# Mutating a nanobody against NPr

The target is NPr, a bacterial HPr-related protein of the phosphotransferase system.

Target sequence: MDKVCRKLIIRNKLGLHARAATKLAQLTQEFESDITVTQGEQCVNAASVMCLMLLASQQGKTVEVCAEGKDAQAALDAVSALFEDRFEEDE

Starting nanobody, numbered sequentially along the chain: EVQLVESGGGLVQPGRSLTLSCAASGFTSLINAMGWYRQAPGKQRELVAAINSERTVYADSVKGRFTISRDNAKNSIYLQMNSLRPEDTALYYCAAFVRTYRSKLYWGQGTQVTVSS

Backbone model:
């Protein structure tokens, strides 16, 4: 089973709000792997904007992102880059 | 396996209010979260509001005007839309997230809201 995981930090000021959650969900559509985001005991599918927003993650929080599937490493790398780029927000 | 039926859409004047309802049936015990999306002509479908057992969330464009609520006994959610604007015109969809092995998002058929004088 090719599941790869990485802990990532929410770097953008507004956190995992509607725009950021939408960008993450749209990015996951580029891959065949299942991508999940875990914060504490809550684990949600990254393709769901409503579930991502319901995590209520904020700047500075750490989440664990896992990808499982044939392109799992590529998916995880792409998600990591989006987090590091602050979900393409200036701050 | 989960069916969602929206109601309450219609034609209303700007500044008025409207309440949307969505009733879930089928294997409703598996639902983790429910919410409302909308799609205006030529636009992508966007989240409007969502609710789970812990909290509610809203799109920035509707905060302070729209309120989502849930009646667990009826497996239903509602969207109270106040101070409606022409830009709120859209087809409104109910969605339910079922967290299982394959985690699935279910959709209703949509109910049209038109805000026009």
């Amino acid at each position: 089973m090719d599941k790869v995981c990485r802990k990532l930090i929410i770097r953008n000021k507004l956190g995992l709000h509607a725009r950021a959650a939408t960008k993450l969900a749209q990015l996951t559509q580029e891959f065949e792997s299942d991508i999940t985001v875990t914060q504490g005991e809550q684990c949600v599918n990254a393709a769901s904007v409503m579930c991502l927003m319901l995590l209520a993650s904020q700047q500075g929080k750490t989440v664990e992102v896992c990808a499982e599937g044939k392109d799992a490493q590529a998916a995880l790398d792409a998600v990591s880059a989006l987090f590091e780029d602050r979900f393409e927000e200036d701050e | 396996e989960v069916q969602l039926v929206e109601s309450g859409g219609g034609l209303v004047q700007p500044g008025r209010s409207l309440t949307l309802s969505c009733a879930a049936s089928g294997f409703t015990s598996l639902i983790n979260a429910m919410g409302w999306y909308r799609q205006a002509p030529g636009k992508q479908r966007e989240l409007v509001a969502a609710i789970n057992s812990e909290r509610t969330v809203y799109a920035d464009s509707v905060k302070g005007r729209f309120t989502i609520s849930r009646d667990n006994a009826k497996n239903s959610i509602y969207l109270q839309m106040n101070s409606l604007r022409p830009e709120d015109t859209a087809l409104y969809y109910c969605a339910a997230f079922v967290r299982t092995y394959r985690s699935k998002l279910y959709w209703g058929q949509g109910t049209q809201v038109t805000v026009s004088s």

All structures and binding effects here come from a structure prediction model, so read them as plausible estimates rather than measurements.

## E54V and R55Y

How do E54V and R55Y, both in the binder's CDR2 loop, affect the favorability of binding?

Prediction: It goes down. Neither the starting nanobody nor this variant settles into a reliable position on NPr, so there are no contacts to explain the drop. The starting sequence remains the working design.

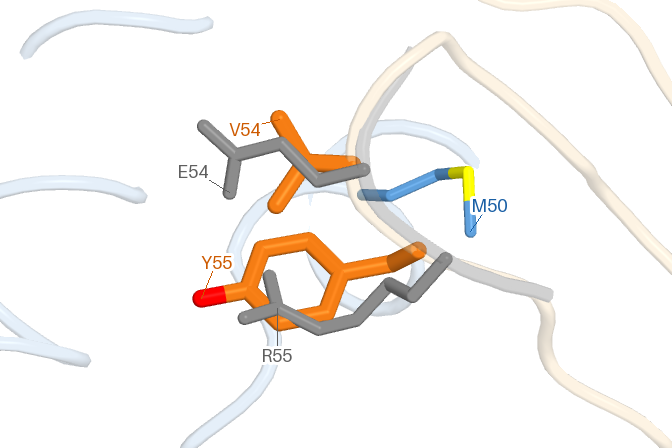
E54V and R55Y near target M50, with the old binder laid onto the new pose, old side chains in gray, new ones in orange and target residues in blue. Only one of the repeated predictions is pictured each time, with dashes for its possible hydrogen bonds; some don't hold up in repeat predictions, and the text doesn't count them.

## V57I and A95I

Does pairing V57I in CDR2 with A95I in CDR3 cost us any binding?

Prediction: Yes, some binding is lost. Both mutations add hydrophobic bulk, but the binder's placement is still uncertain and neither can be blamed individually. Both are dropped.

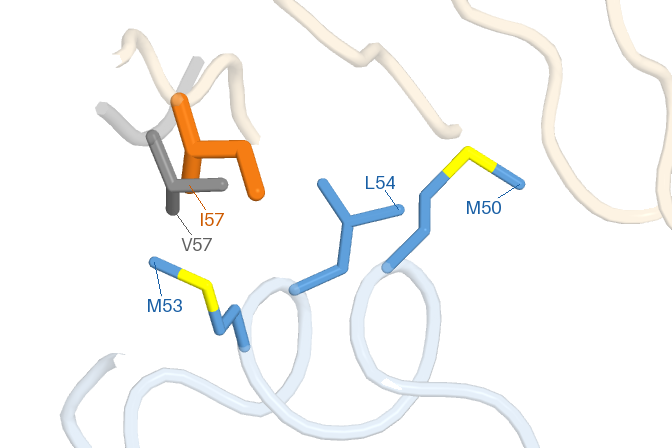
V57I beside target M50, M53 and L54.

## N32E and F97Y

Are N32E in CDR1 and F97Y in CDR3, taken together, positive, negative or null for affinity?

Prediction: Positive, most likely. The binder now has a well-defined position. Its Y97 rests against target C51 and hydrogen-bonds to the backbone of target N45, while its E32 makes no consistent contact.

Tyrosine keeps phenylalanine's ring and adds a hydroxyl, which makes it a tempting explanation, but the mutations arrive together and the credit cannot be divided. Both enter the working design.

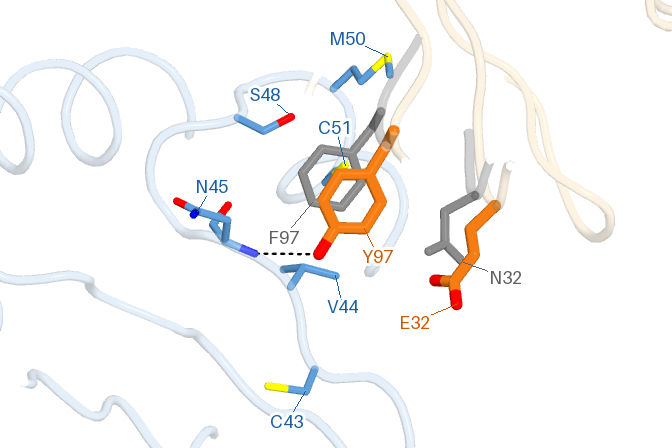
F97Y and N32E, with target C43, V44, N45, S48, M50 and C51.

## N52I

Does binding rise after N52I in CDR2?

Prediction: No, it falls sharply. Binder N52 lies against target L54, and with isoleucine there the complex no longer has a dependable arrangement. A hydrophobic partner for leucine sounds sensible, but the branched side chain may fit poorly, or the loop may need asparagine's polar amide to hold its shape. N52 stays.

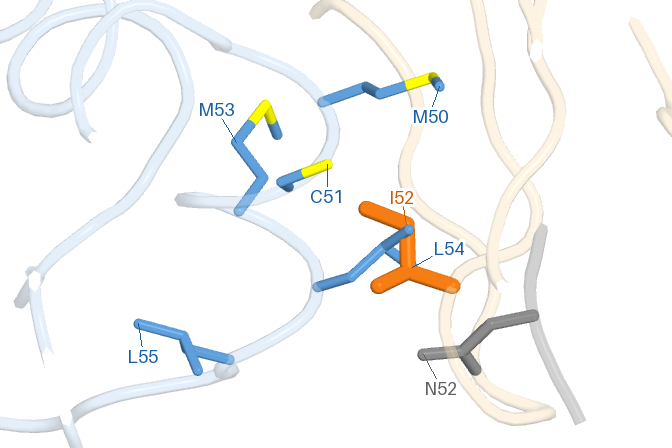
N52I laid onto the earlier design's pose, with target M50, C51, M53, L54 and L55.

## E54R

What does the CDR2 charge reversal E54R do to the favorability of binding?

Prediction: It is essentially unaffected. Binder E54 has no lasting partner on NPr, whereas arginine reaches target Q42 and leans against it. That touch alone appears to be worth little, and the working design keeps E54.

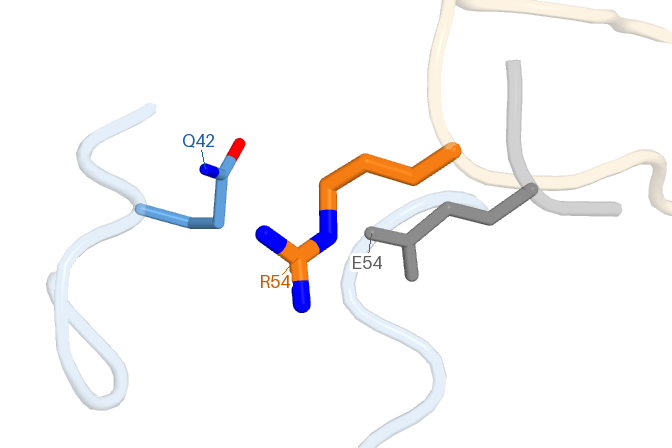
E54R beside target Q42.

## R102Q

Does R102Q in CDR3 cost us anything in binding?

Prediction: No, binding holds about level. Binder R102 forms a salt bridge with target D34, which neutral glutamine gives up without finding a replacement. The hydrogen bond from binder Y97 to target N45 also disappears. The contacts do not explain why these losses are tolerated. With nothing gained, R102 stays.

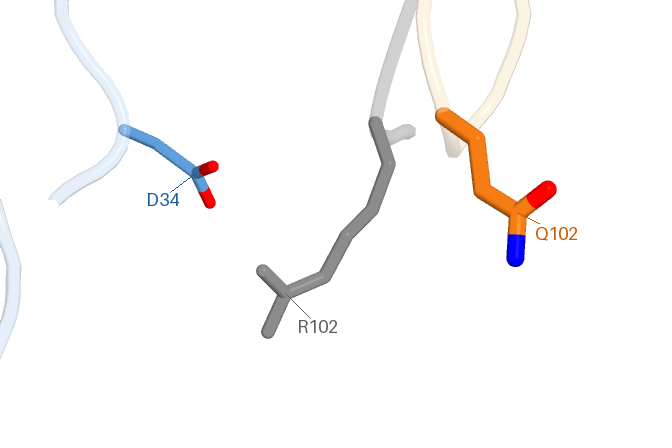
R102Q beside target D34.

## R55F

Is R55F in CDR2 positive, negative or null for affinity?

Prediction: Negative, most likely. Binder R55 lies along target L54 and A56 and hydrogen-bonds to the backbone of that leucine. With phenylalanine, the binder cannot be placed reliably. The ring offers hydrophobic surface but no hydrogen-bond donor, which may be what this spot needs. The mutation is discarded.

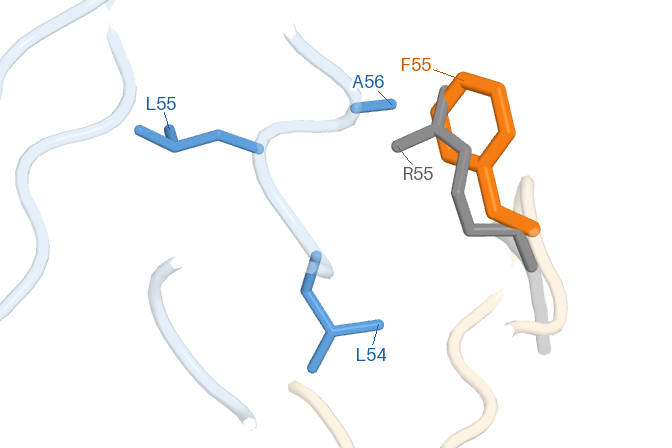
R55F with target L54, L55 and A56.

## L105D

Does binding rise after L105D in CDR3?

Prediction: Yes, it rises a great deal. Binder L105 only grazes target S48 and M50, while aspartate sits against S48 and hydrogen-bonds to it. A carboxylate is a natural partner for a serine.

Other contacts appear too: binder A95 meets target M50, binder Y97 settles against target N45, and the backbone of binder S103 hydrogen-bonds to that same asparagine. This suggests that the whole loop seats better. L105D joins the working design.

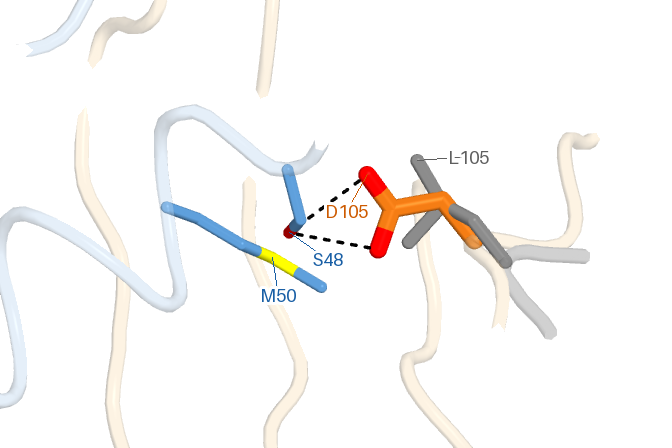
L105D with target S48 and M50.

## E54R alongside D105

With D105 in the binder, how does E54R affect the favorability of binding?

Prediction: It goes up. Glutamate again lacks a stable contact, but this time arginine hydrogen-bonds to target Q42 as well as resting on it. Perhaps the altered CDR3 positions the binder so that this bond can form. A mutation that is neutral in one background can help in another, and E54R is carried forward.

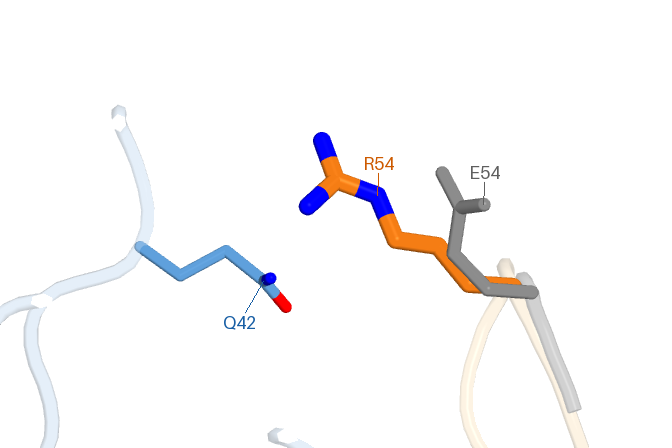
E54R and target Q42.

## Y97H

Does Y97H in CDR3 cost us any binding?

Prediction: Yes, binding weakens. Binder Y97 now touches target V44, N45, S48 and C51, and hydrogen-bonds to the N45 backbone. Histidine retains only the C51 contact, and binder D105 no longer sits snugly against target S48. The smaller ring probably cannot span this patch, so Y97 stays.

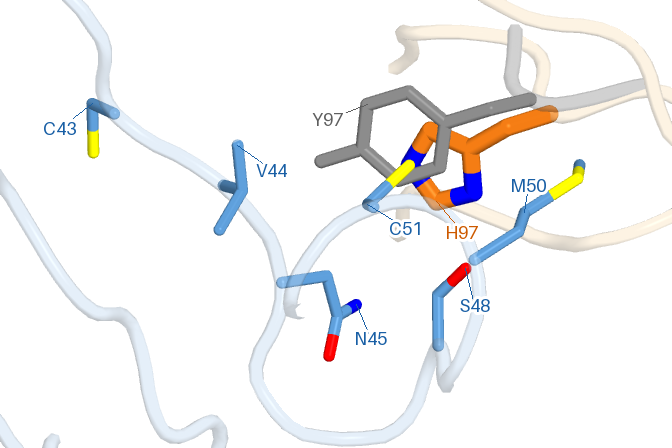
Y97H with target C43, V44, N45, S48, M50 and C51.

## A33I

How does A33I in CDR1 rate for affinity: positive, negative or null?

Prediction: Strongly negative, most likely. Binder A33 just brushes M50, C51 and L54 on a target helix, and isoleucine makes fuller contact with them. However, binder Y97 loses its contact with target V44 and its hydrogen bond to target N45, and binder R54 stops resting on target Q42. The added bulk may wedge the surfaces apart. A33 is retained.

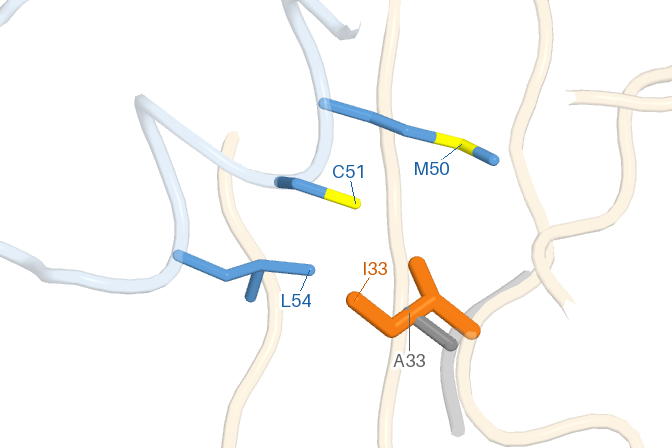
A33I with target M50, C51 and L54.

## R54Y and D105Y

Does binding rise when R54Y in CDR2 is combined with D105Y in CDR3?

Prediction: No, it falls steeply. Binder Y54 touches target Q42 without arginine's hydrogen bond. Binder Y105 still bonds to target S48 and also reaches target M50, and binder R99 gains contact with target C43.

Against that, binder Y97 comes away from target V44 and S48, and binder S103 loses its backbone bond to target N45. A large ring at 105 may crowd CDR3, though the effects of the two mutations cannot be separated. Neither is kept.

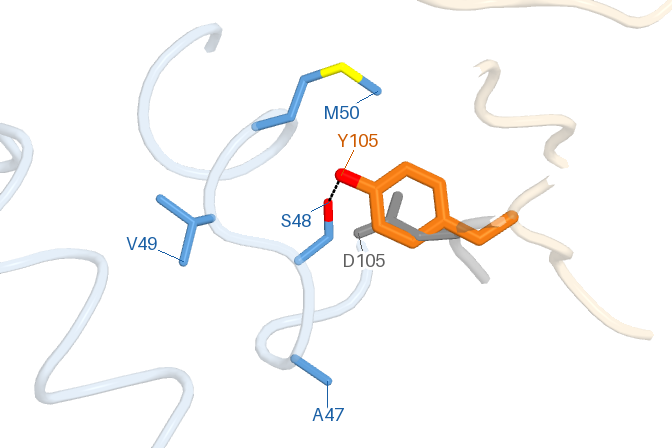
D105Y with target A47, S48, V49 and M50.

## R54V and R102E

How does the favorability of binding respond to R54V in CDR2 plus R102E in CDR3?

Prediction: It drops a long way. The short valine loses arginine's hold on target Q42. Glutamate at 102 cannot form the salt bridge with target D34, which shares its negative charge, and it only skims target N45. Binder Y97 also loses touch with target V44. Charge repulsion, the lost Q42 bond or both could be responsible. Both arginines stay.

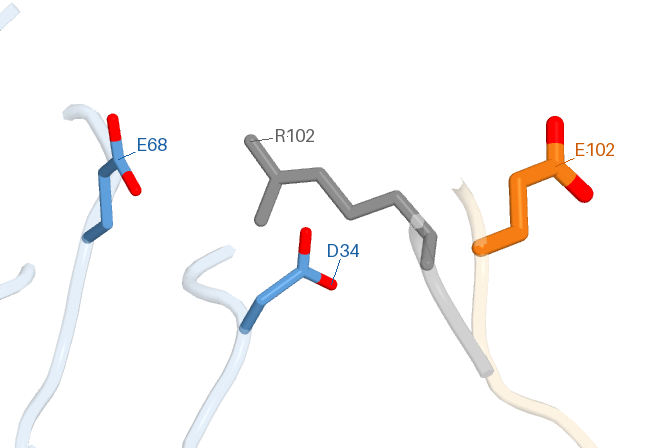
R102E with target D34 and E68.

## A33V

Does A33V in CDR1 cost us anything in binding?

Prediction: Yes, a great deal is lost. Like isoleucine, valine presses on target M50, C51 and L54, where alanine makes only light contact. Again the neighbors suffer: binder Y97 parts from target V44, and binder D105 fits less closely against target S48. Even a small branched side chain seems too much for this space, so A33 stays.

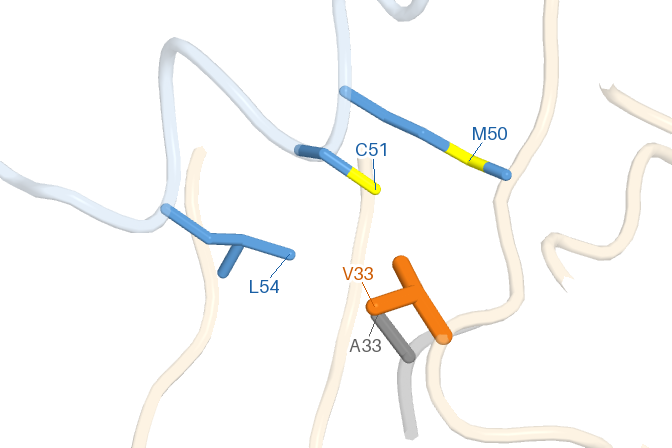
A33V with target M50, C51 and L54.

## Y97D

Is Y97D in CDR3 positive, negative or null for affinity?

Prediction: Very negative, most likely. Aspartate touches target C51 but gives up tyrosine's contacts with target V44, N45 and S48, and binder D105 loosens against that serine. The residue that suits position 105 is probably too short here, and it may put a charge where water cannot easily reach it. The working design is unchanged.

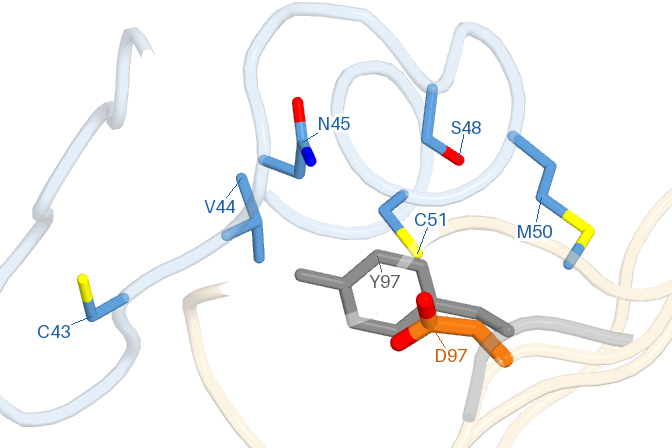
Y97D with target C43, V44, N45, S48, M50 and C51.

## A95V and Y97K

Does binding rise after the CDR3 mutations A95V and Y97K?

Prediction: No, it falls heavily. Although larger, valine makes less contact with target M50 than alanine does, and lysine keeps only target C51 among tyrosine's partners. Binder R102 gains a salt bridge with target E68, but the hydrogen bonds from binder R99 and S103 to target C43 and N45 vanish, as does the close fit of binder D105 against target S48.

Losing tyrosine fits the earlier results at 97, though A95V may contribute. Neither mutation is adopted.

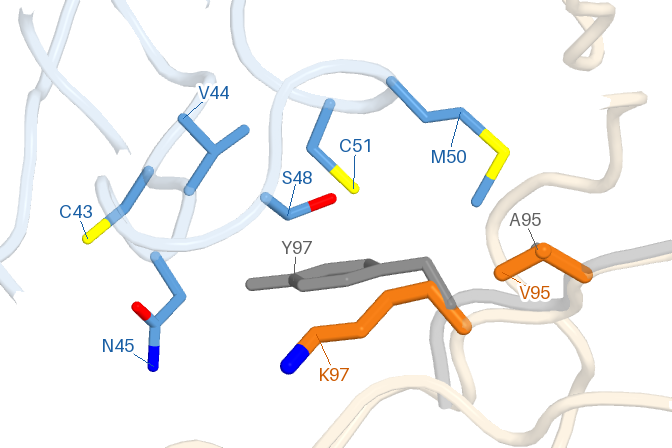
Y97K and A95V with target C43, V44, N45, S48, M50 and C51.

## What NPr wants from a binder

The best design carries N32E, E54R, F97Y and L105D. It has a confidently modelled interface and is predicted to bind far better than the starting nanobody.

Final sequence: EVQLVESGGGLVQPGRSLTLSCAASGFTSLIEAMGWYRQAPGKQRELVAAINSRRTVYADSVKGRFTISRDNAKNSIYLQMNSLRPEDTALYYCAAYVRTYRSKDYWGQGTQVTVSS

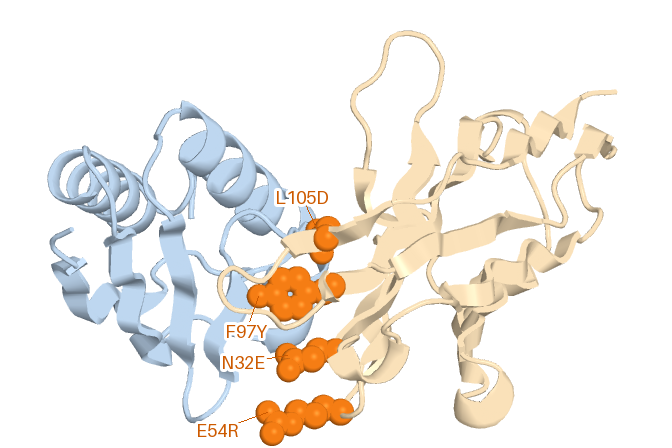
The final complex, with NPr in pale blue, the binder in pale orange and the side chains that differ from the start as orange spheres.

The predictions favor a close-fitting, largely hydrophobic surface over the target's helical V49, M50, M53 and L54. Binder Y37, L47, A50, V57 and A95 supply it, with N52 alongside. In CDR3 they favor tyrosine at 97, whose ring spans from target strand residues V44 and N45 to C51 on the helix.

Around this core, they favor polar partners: aspartate at binder 105 for target S48, arginine at 54 for target Q42, and arginine at 55 for the backbone of target L54. Binder Q44, R99 and S103 add hydrogen bonds to target Q26, C43 and N45, though no variant tests them directly. Binder R102 pairs with target D34, but glutamine is tolerated there in an earlier background.

The changes to avoid are branched bulk at binder 33, isoleucine at 52, an aromatic ring at 55, and smaller or charged replacements for Y97. In these predictions, extra contact at one position is a poor trade when it disturbs the fit of CDR3 along the target from V44 to C51.